Q: The target is a DprA winged helix domain-containing protein from Burkholderiales.

Target sequence: MDAQSPSREVAAAAEVIRQHLLQHPQASDTAEGIQRWWVLPQLGEVSLQVVEAALALLETEGVIQRLQQAWAPTAYLAARPQGEGRRPTDH

Starting minibinder: MTAEELRAEKERILAEMERILAEDEPSEKEIQAYNAARIIEEASRDSDDVSALRSNVGVMLFLLEGIRELKRARRARRARRAR

Here is the predicted structure of the unmutated complex.
């Protein structure tokens, strides 16, 4: 495991969020809403920092996009596909 | 609420934001909140997923309240200078 690999906790949260978006591809929420409504039911209490790291990982993978960070909690939703159709994470 | 009612709620929230922004010149932050709400609405415009729609309405209401707070603060500063 190299220094840039996510922790197991971050990877688990990222997988839960990814699966939620596969089931609800049009959903959005803030990191706190995702922590409470998407992650908590599956993994229990996970820090907001872990959820934010998972969201950052998913953003780098093109799974989610973030909306507005300047003055209010950022909202997150599934990334728009380039051109046409969405591309959820392959299996 | 039904999916149809939730989609209508999103439209109503956007219309209220537009009304507020038209009352006086919007700040950059107010425009950003409105654009975020528009993106959320577009992403779910034809959704029948009640869970997703409830979440989206919640975020959009949060953004609307943010616009109201920003406007209130600017108006309070302007009113103090006019007194």
């Amino acid at each position: 495991m190299d220094a840039q690999s996510p922790s197991r906790e971050v990877a688990a949260a990222a997988e839960v969020i990814r699966q939620h978006l596969l089931q609800h591809p049009q959903a959005s929420d803030t990191a706190e809403g995702i922590q409470r409504w998407w992650v908590l039911p599956q993994l229990g209490e996970v820090s907001l920092q872990v959820v934010e790291a998972a969201l950052a990982l998913l953003e780098t993978e093109g799974v989610i996009q973030r909306l507005q960070q300047a003055w209010a909690p950022t909202a997150y939703l599934a990334a728009r596909p380039q051109g046409e159709g969405r591309r959820p994470t392959d299996h | 609420m039904t999916a149809e009612e939730l989609r209508a709620e999103k439209e109503r929230i956007l219309a209220e934001m537009e009304r507020i922004l038209a009352e006086d010149e919007p700040s950059e932050k107010e425009i950003q909140a409105y654009n975020a709400a528009r993106i959320i609405e577009e992403a779910s415009r034809d959704s029948d997923d009640v869970s997703a729609l409830r979440s989206n309405v919640g975020v959009m209401l949060f953004l609307l309240e943010g616009i109201r707070e920003l406007k209130r603060a600017r108006r309070a500063r302007r009113a103090r200078r006019a007194r």

All structures and outcomes here are computed predictions, not laboratory measurements.

How does V59I in the binder fare?

A: It scores below the starting design, which remains the baseline. V59, on the binder's third helix, packs against the target's D29. Isoleucine adds just one carbon, yet the binder no longer has a confident predicted placement, which suggests little spare room against this target loop.

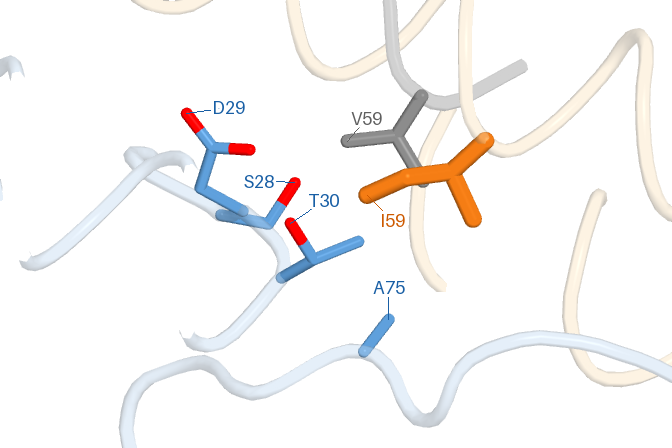
V59I near target S28, D29, T30 and A75, with the old side chain in gray, the new one in orange and target residues in blue. In every panel, a dashed line is a polar contact in that particular model; a bond that most other predictions lack is treated as absent in the text.

Q: What does S47H do?

A: The design comes in below the baseline. S47, in the loop between the binder's second and third helices, hydrogen-bonds to the target's Q26 and rests against it. With histidine, the prediction settles on no clear arrangement. A bulky ring probably cannot reproduce the bond made by serine's short hydroxyl.

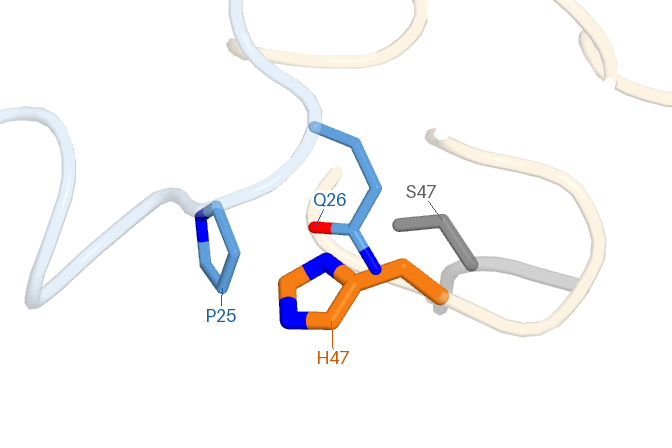
S47H beside target P25 and Q26.

Q: And A33M+A36R, on the second helix?

A: Together they score below the baseline. The binder's A33 lies against target W71, and its A36 against target L67. Both replacements are long, and arginine brings a charge beside a leucine. The complex becomes uncertain, perhaps through crowding, though either substitution could be responsible.

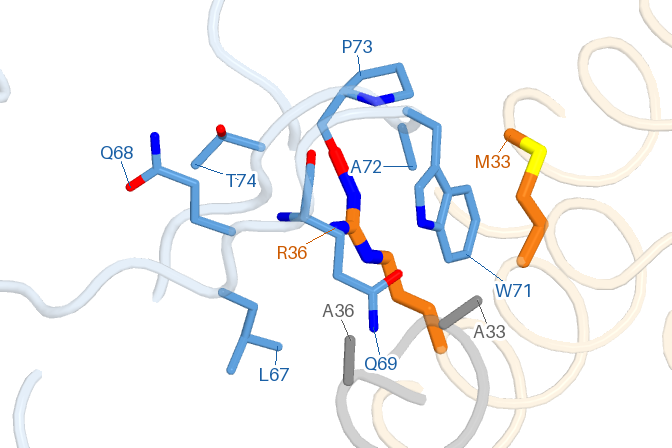
A33M+A36R with target L67, Q68, Q69 and W71 through T74.

Q: What about K29F+Q32L, earlier on that helix?

A: This scores below the baseline. Binder K29 packs on the target's W71 and shares a backbone hydrogen bond with it, while Q32 only grazes target A70 and W71. Hydrophobic side chains might seem suited to a tryptophan, but this pair yields no reliable docking, and the old contacts do not explain why.

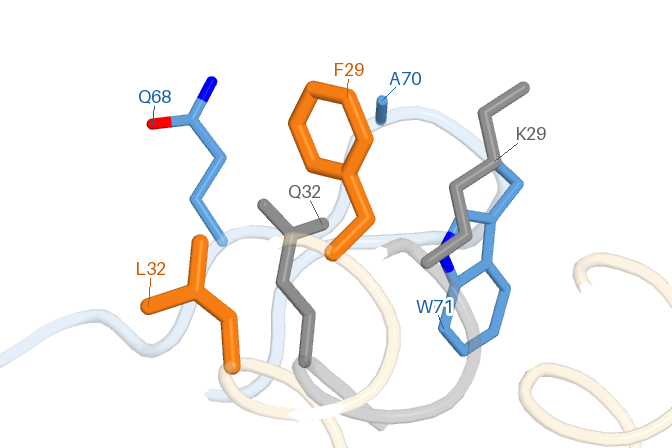
K29F+Q32L near target Q68, A70 and W71.

Q: How does I39M compare?

A: It falls below the baseline. I39, on the binder's second helix, packs against L67 on a target strand. Methionine is also hydrophobic, but the binder's position becomes doubtful. Isoleucine's compact, branched shape may matter as much as its greasiness.

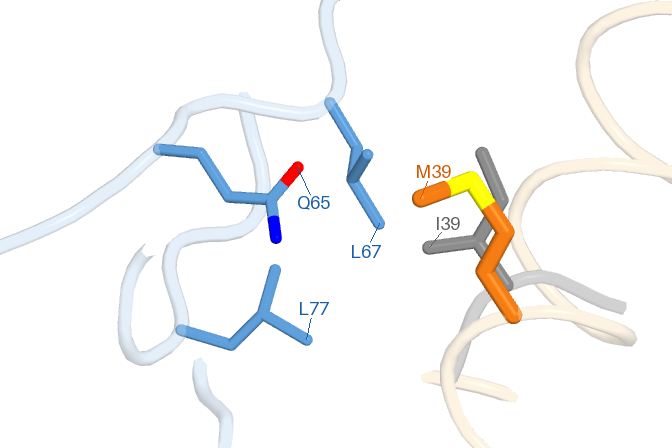
I39M alongside target Q65, L67 and L77.

Q: What happens with A36L+A52S?

A: The pair scores below the baseline. Binder A36 touches target L67, and A52, on the third helix, touches target A27. One substitution adds bulk and the other puts a hydroxyl into a nonpolar contact. No trustworthy complex emerges, and the two effects cannot be separated here.

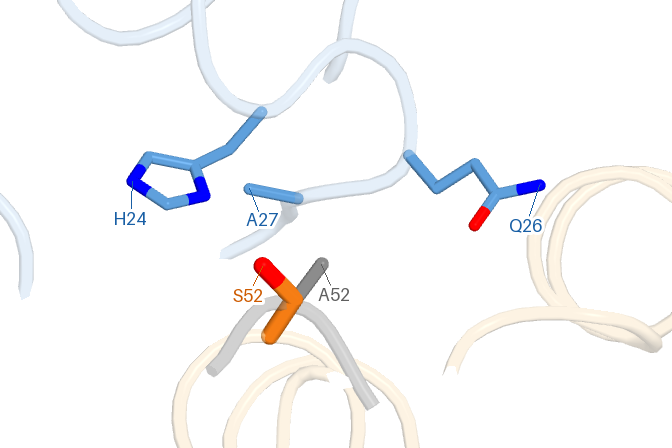
The A52S substitution of this pair, near target H24, Q26 and A27.

Q: What is the result of D49H?

A: It lands below the baseline. D49, in the binder's loop, hydrogen-bonds to the target's H24 and packs against it. A carboxylate is a natural partner for a histidine. Swapping it for a second histidine leaves the binding mode unresolved, plausibly because that pairing is lost.

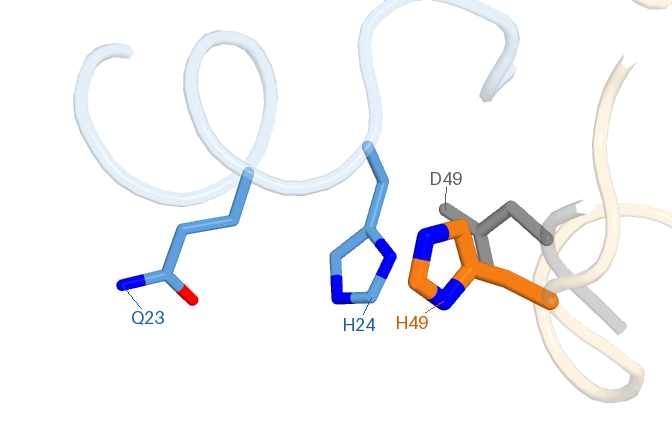
D49H beside target Q23 and H24.

Q: And the combination I39F+D49H?

A: That scores far below the baseline, with no dependable placement. It alters both the binder's packing on target L67 and its hydrogen bond to target H24. Since D49H alone gives a smaller drop, phenylalanine appears to add a cost, perhaps because its ring fits poorly where isoleucine sits.

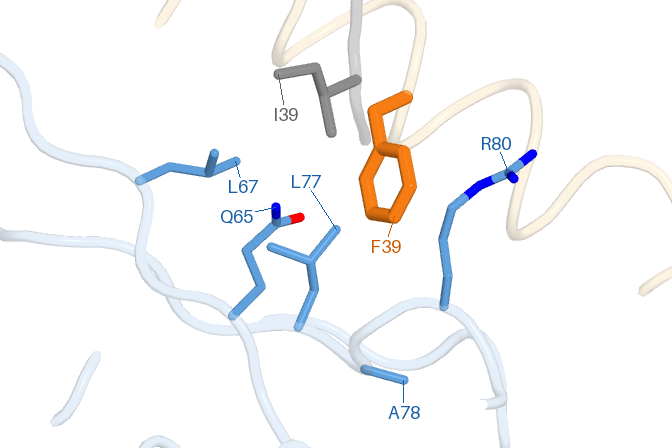
The I39F substitution of this pair, with target Q65, L67, L77, A78 and R80.

Q: How does N56S+V59H do on the third helix?

A: It ends up far below the baseline. Binder N56 hydrogen-bonds to the backbone of target Q26 and S28, and also to the S28 side chain. Serine is probably too short to span that network, while histidine puts a ring where V59 meets target D29. The docking becomes uncertain, and either change, or both, could be the cause.

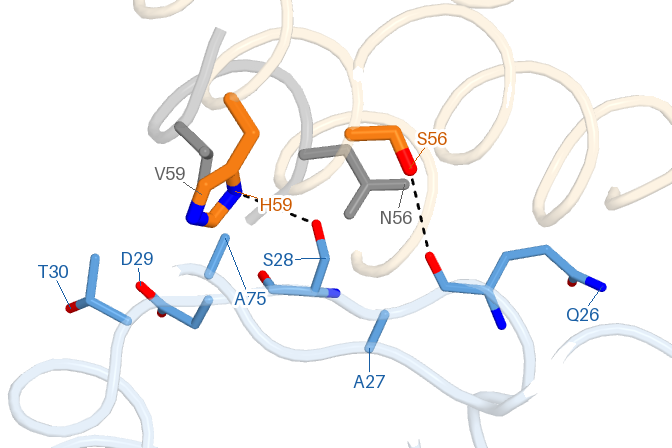
N56S+V59H with target Q26 through T30 and A75.

Q: What about D49Y+V59L?

A: This design scores below the baseline and lacks a convincing predicted complex. Tyrosine removes the binder carboxylate that pairs with target H24, and leucine enlarges the side chain facing target D29. Both changes echo earlier losses at these positions, though their separate shares are unknown.

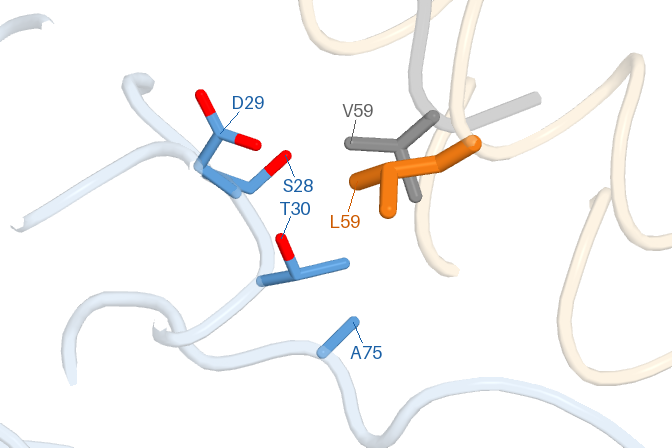
The V59L substitution of this pair, near target S28, D29, T30 and A75.

Q: Where does I39D+I40F come out?

A: Below the baseline. Both binder isoleucines pack on the target's L67, and I40 also reaches target S28. With a charge at one position and an aromatic ring at the other, the binder finds no well-defined seat. Either could plausibly disrupt this hydrophobic patch.

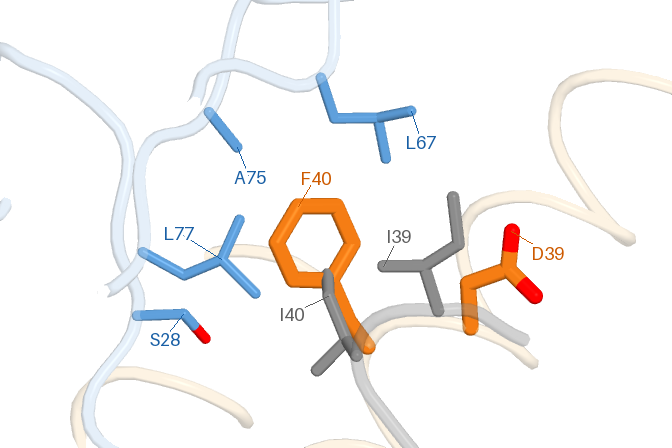
I39D+I40F with target S28, L67, A75 and L77.

Q: What does L63M do?

A: It scores far above the baseline. L63, on the binder's third helix, only brushes the target's W71, whereas M63 packs against target Q69. Nearby contacts shift too: binder K29 trades its packing on target W71 for A70, and binder F62 gains target T30. Methionine's flexible, unbranched chain may reach a surface that leucine cannot, letting this target loop settle differently. L63M is carried forward into the new baseline.

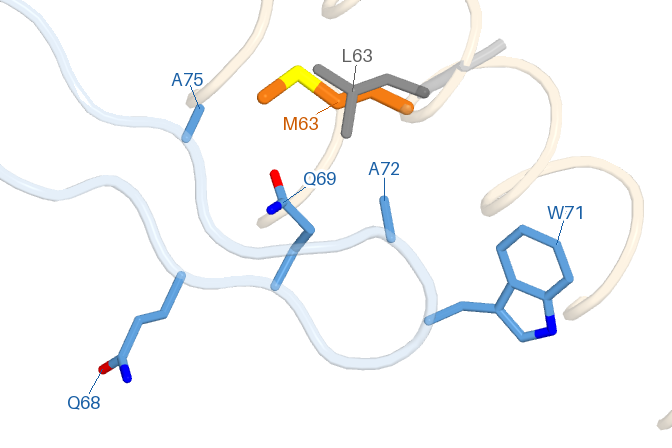
L63M with target Q68, Q69, W71, A72 and A75.

Q: On that baseline, how does I40Y+S51V fare?

A: It scores far below, and the predicted complex loses its definition. Binder I40 packs between target S28 and L67, while S51, on the third helix, has only a glancing contact with target H24. Crowding by tyrosine is a reasonable guess, but valine's contribution is not isolated.

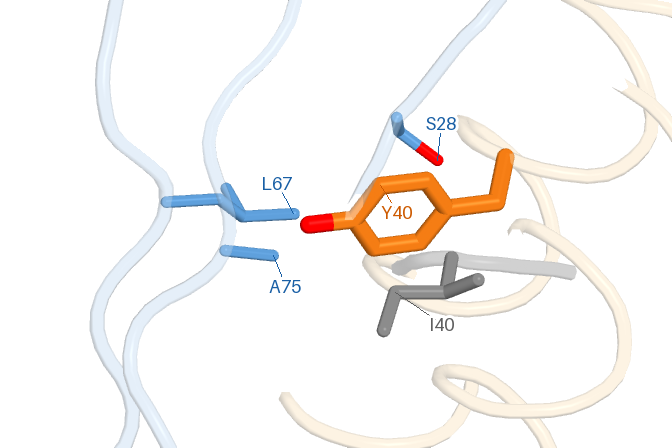
The I40Y substitution of this pair, near target S28, L67 and A75.

Q: And A52S without a partner substitution?

A: The design drops far below the baseline. Binder A52 packs against the target's A27, methyl against alanine, and adding one hydroxyl is enough to leave the placement in doubt. The likely reason is that a polar group sits badly in this close, nonpolar contact.

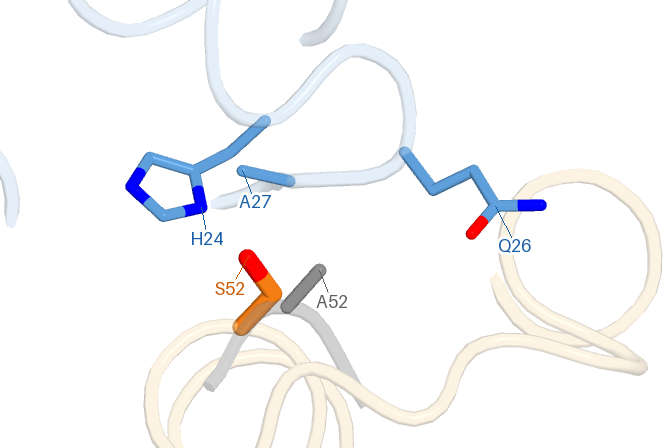
A52S beside target H24, Q26 and A27.

Q: What comes of A33P?

A: It scores about level with the baseline and is not kept. Binder A33 now rests on the target's Q69, and proline preserves that contact, while binder Q32 gains a hydrogen bond to the backbone of target A70. Proline often strains a helix, but this compact side chain seems tolerated here. The added bond brings no net gain.

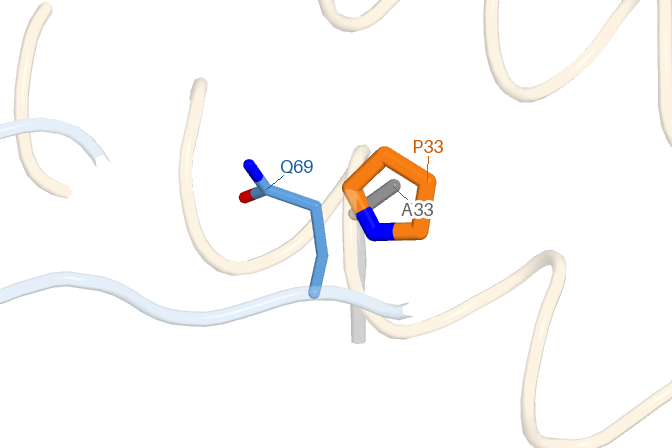
A33P next to target Q69.

Q: How about S51F+R81A?

A: The pair roughly matches the baseline, so neither substitution is retained. Where binder S51 hardly reaches target H24, F51 packs against target H20, H24 and W37. Position 81, near the binder's C-terminus, has no lasting target contact as either residue. Binder L70 loses its packing on target W71, which may offset the new aromatic contacts.

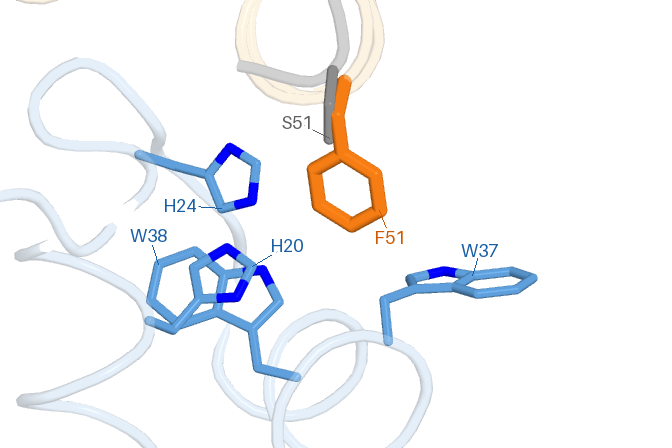
The S51F substitution of this pair, with target H20, H24, W37 and W38.

Q: What does A36N+S51F give?

A: It scores above the baseline. Binder N36 keeps alanine's contact with target L67 and adds hydrogen bonds to the target's Q68 backbone and to Q69. Binder F51 packs on target H20, H24 and W38, while binder I40 loses its contact with target S28.

Asparagine's short amide can both donate and accept hydrogen bonds, which may suit this polar loop in a way that the leucine and arginine tried earlier do not. Phenylalanine offers a flat face to the target's rings. S51F brings no gain alongside R81A, which hints that A36N matters, but neither is tested alone. Both join L63M in the baseline.

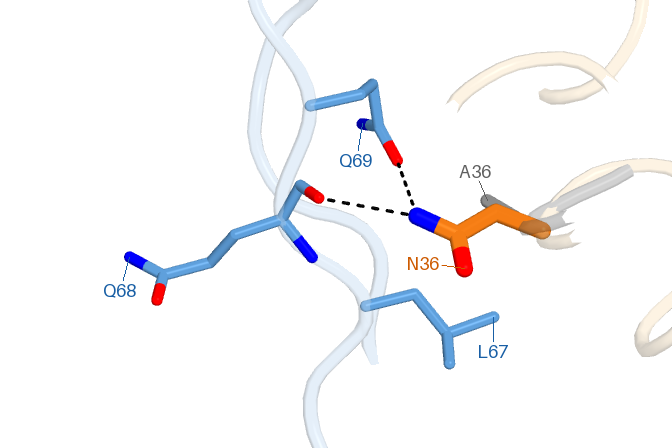
The A36N substitution of this pair, with target L67, Q68 and Q69.

Q: What is the effect of I67L?

A: It scores about the same as the baseline and is not adopted. Position 67, on the binder's third helix, makes no persistent target contact with either side chain. Elsewhere, binder K29 loses its packing on target A70, and binder A33 on target Q69, at no evident cost.

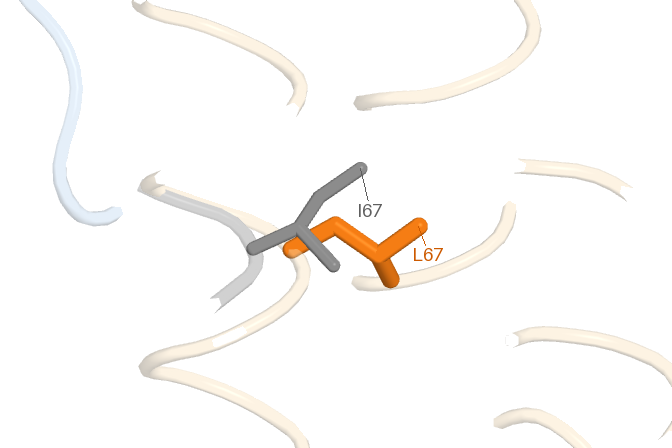
I67L, with no target residue close enough to be drawn.

Q: Which design is the best overall?

A: The one carrying A36N+S51F+L63M. It scores far above the starting design, and its interface is predicted with confidence.

Final sequence: MTAEELRAEKERILAEMERILAEDEPSEKEIQAYNNARIIEEASRDSDDVFALRSNVGVMLFMLEGIRELKRARRARRARRAR

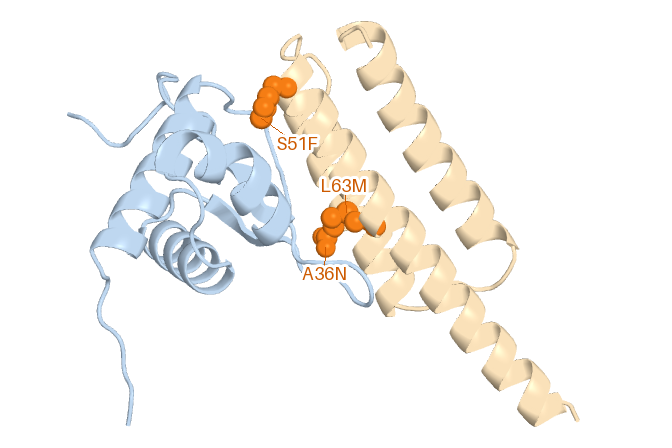
The whole final complex, with the target in pale blue, the binder in pale orange and the side chains that differ from the start as orange spheres.

Q: What does this target want from a binder?

A: The predictions favor small, closely fitted side chains along the target loop from H24 to T30. On the binder, D49 and S47 supply short polar groups for target H24 and Q26. S55 and N56 hydrogen-bond to the loop's backbone, and A43 makes a backbone hydrogen bond with Q26. Binder A52 and V59 provide compact nonpolar contacts with target A27 and D29, and binder F62 covers target T30 and P73.

At target L67, the predictions favor branched aliphatic side chains, as in binder I39 and I40. Toward target Q68 and Q69, a flexible methionine at binder position 63 gives the clearest gain. An asparagine at 36 and a phenylalanine at 51, the latter facing the target's histidines and tryptophan, are favored as a pair. Binder K29, Q32, A33, E69 and L70 line the target's Q68 to W71 stretch, although several of those contacts come and go with little effect.

The single substitutions argue against histidine at binder positions 47 or 49, a hydroxyl at 52, methionine at 39 and even one extra carbon at 59. Aromatic rings at 39 or 40 and a shorter side chain at 56 also look unfavorable, though that evidence comes from pairs. Overall, the predictions favor preserving the snug central contacts and extending the interface at its edges.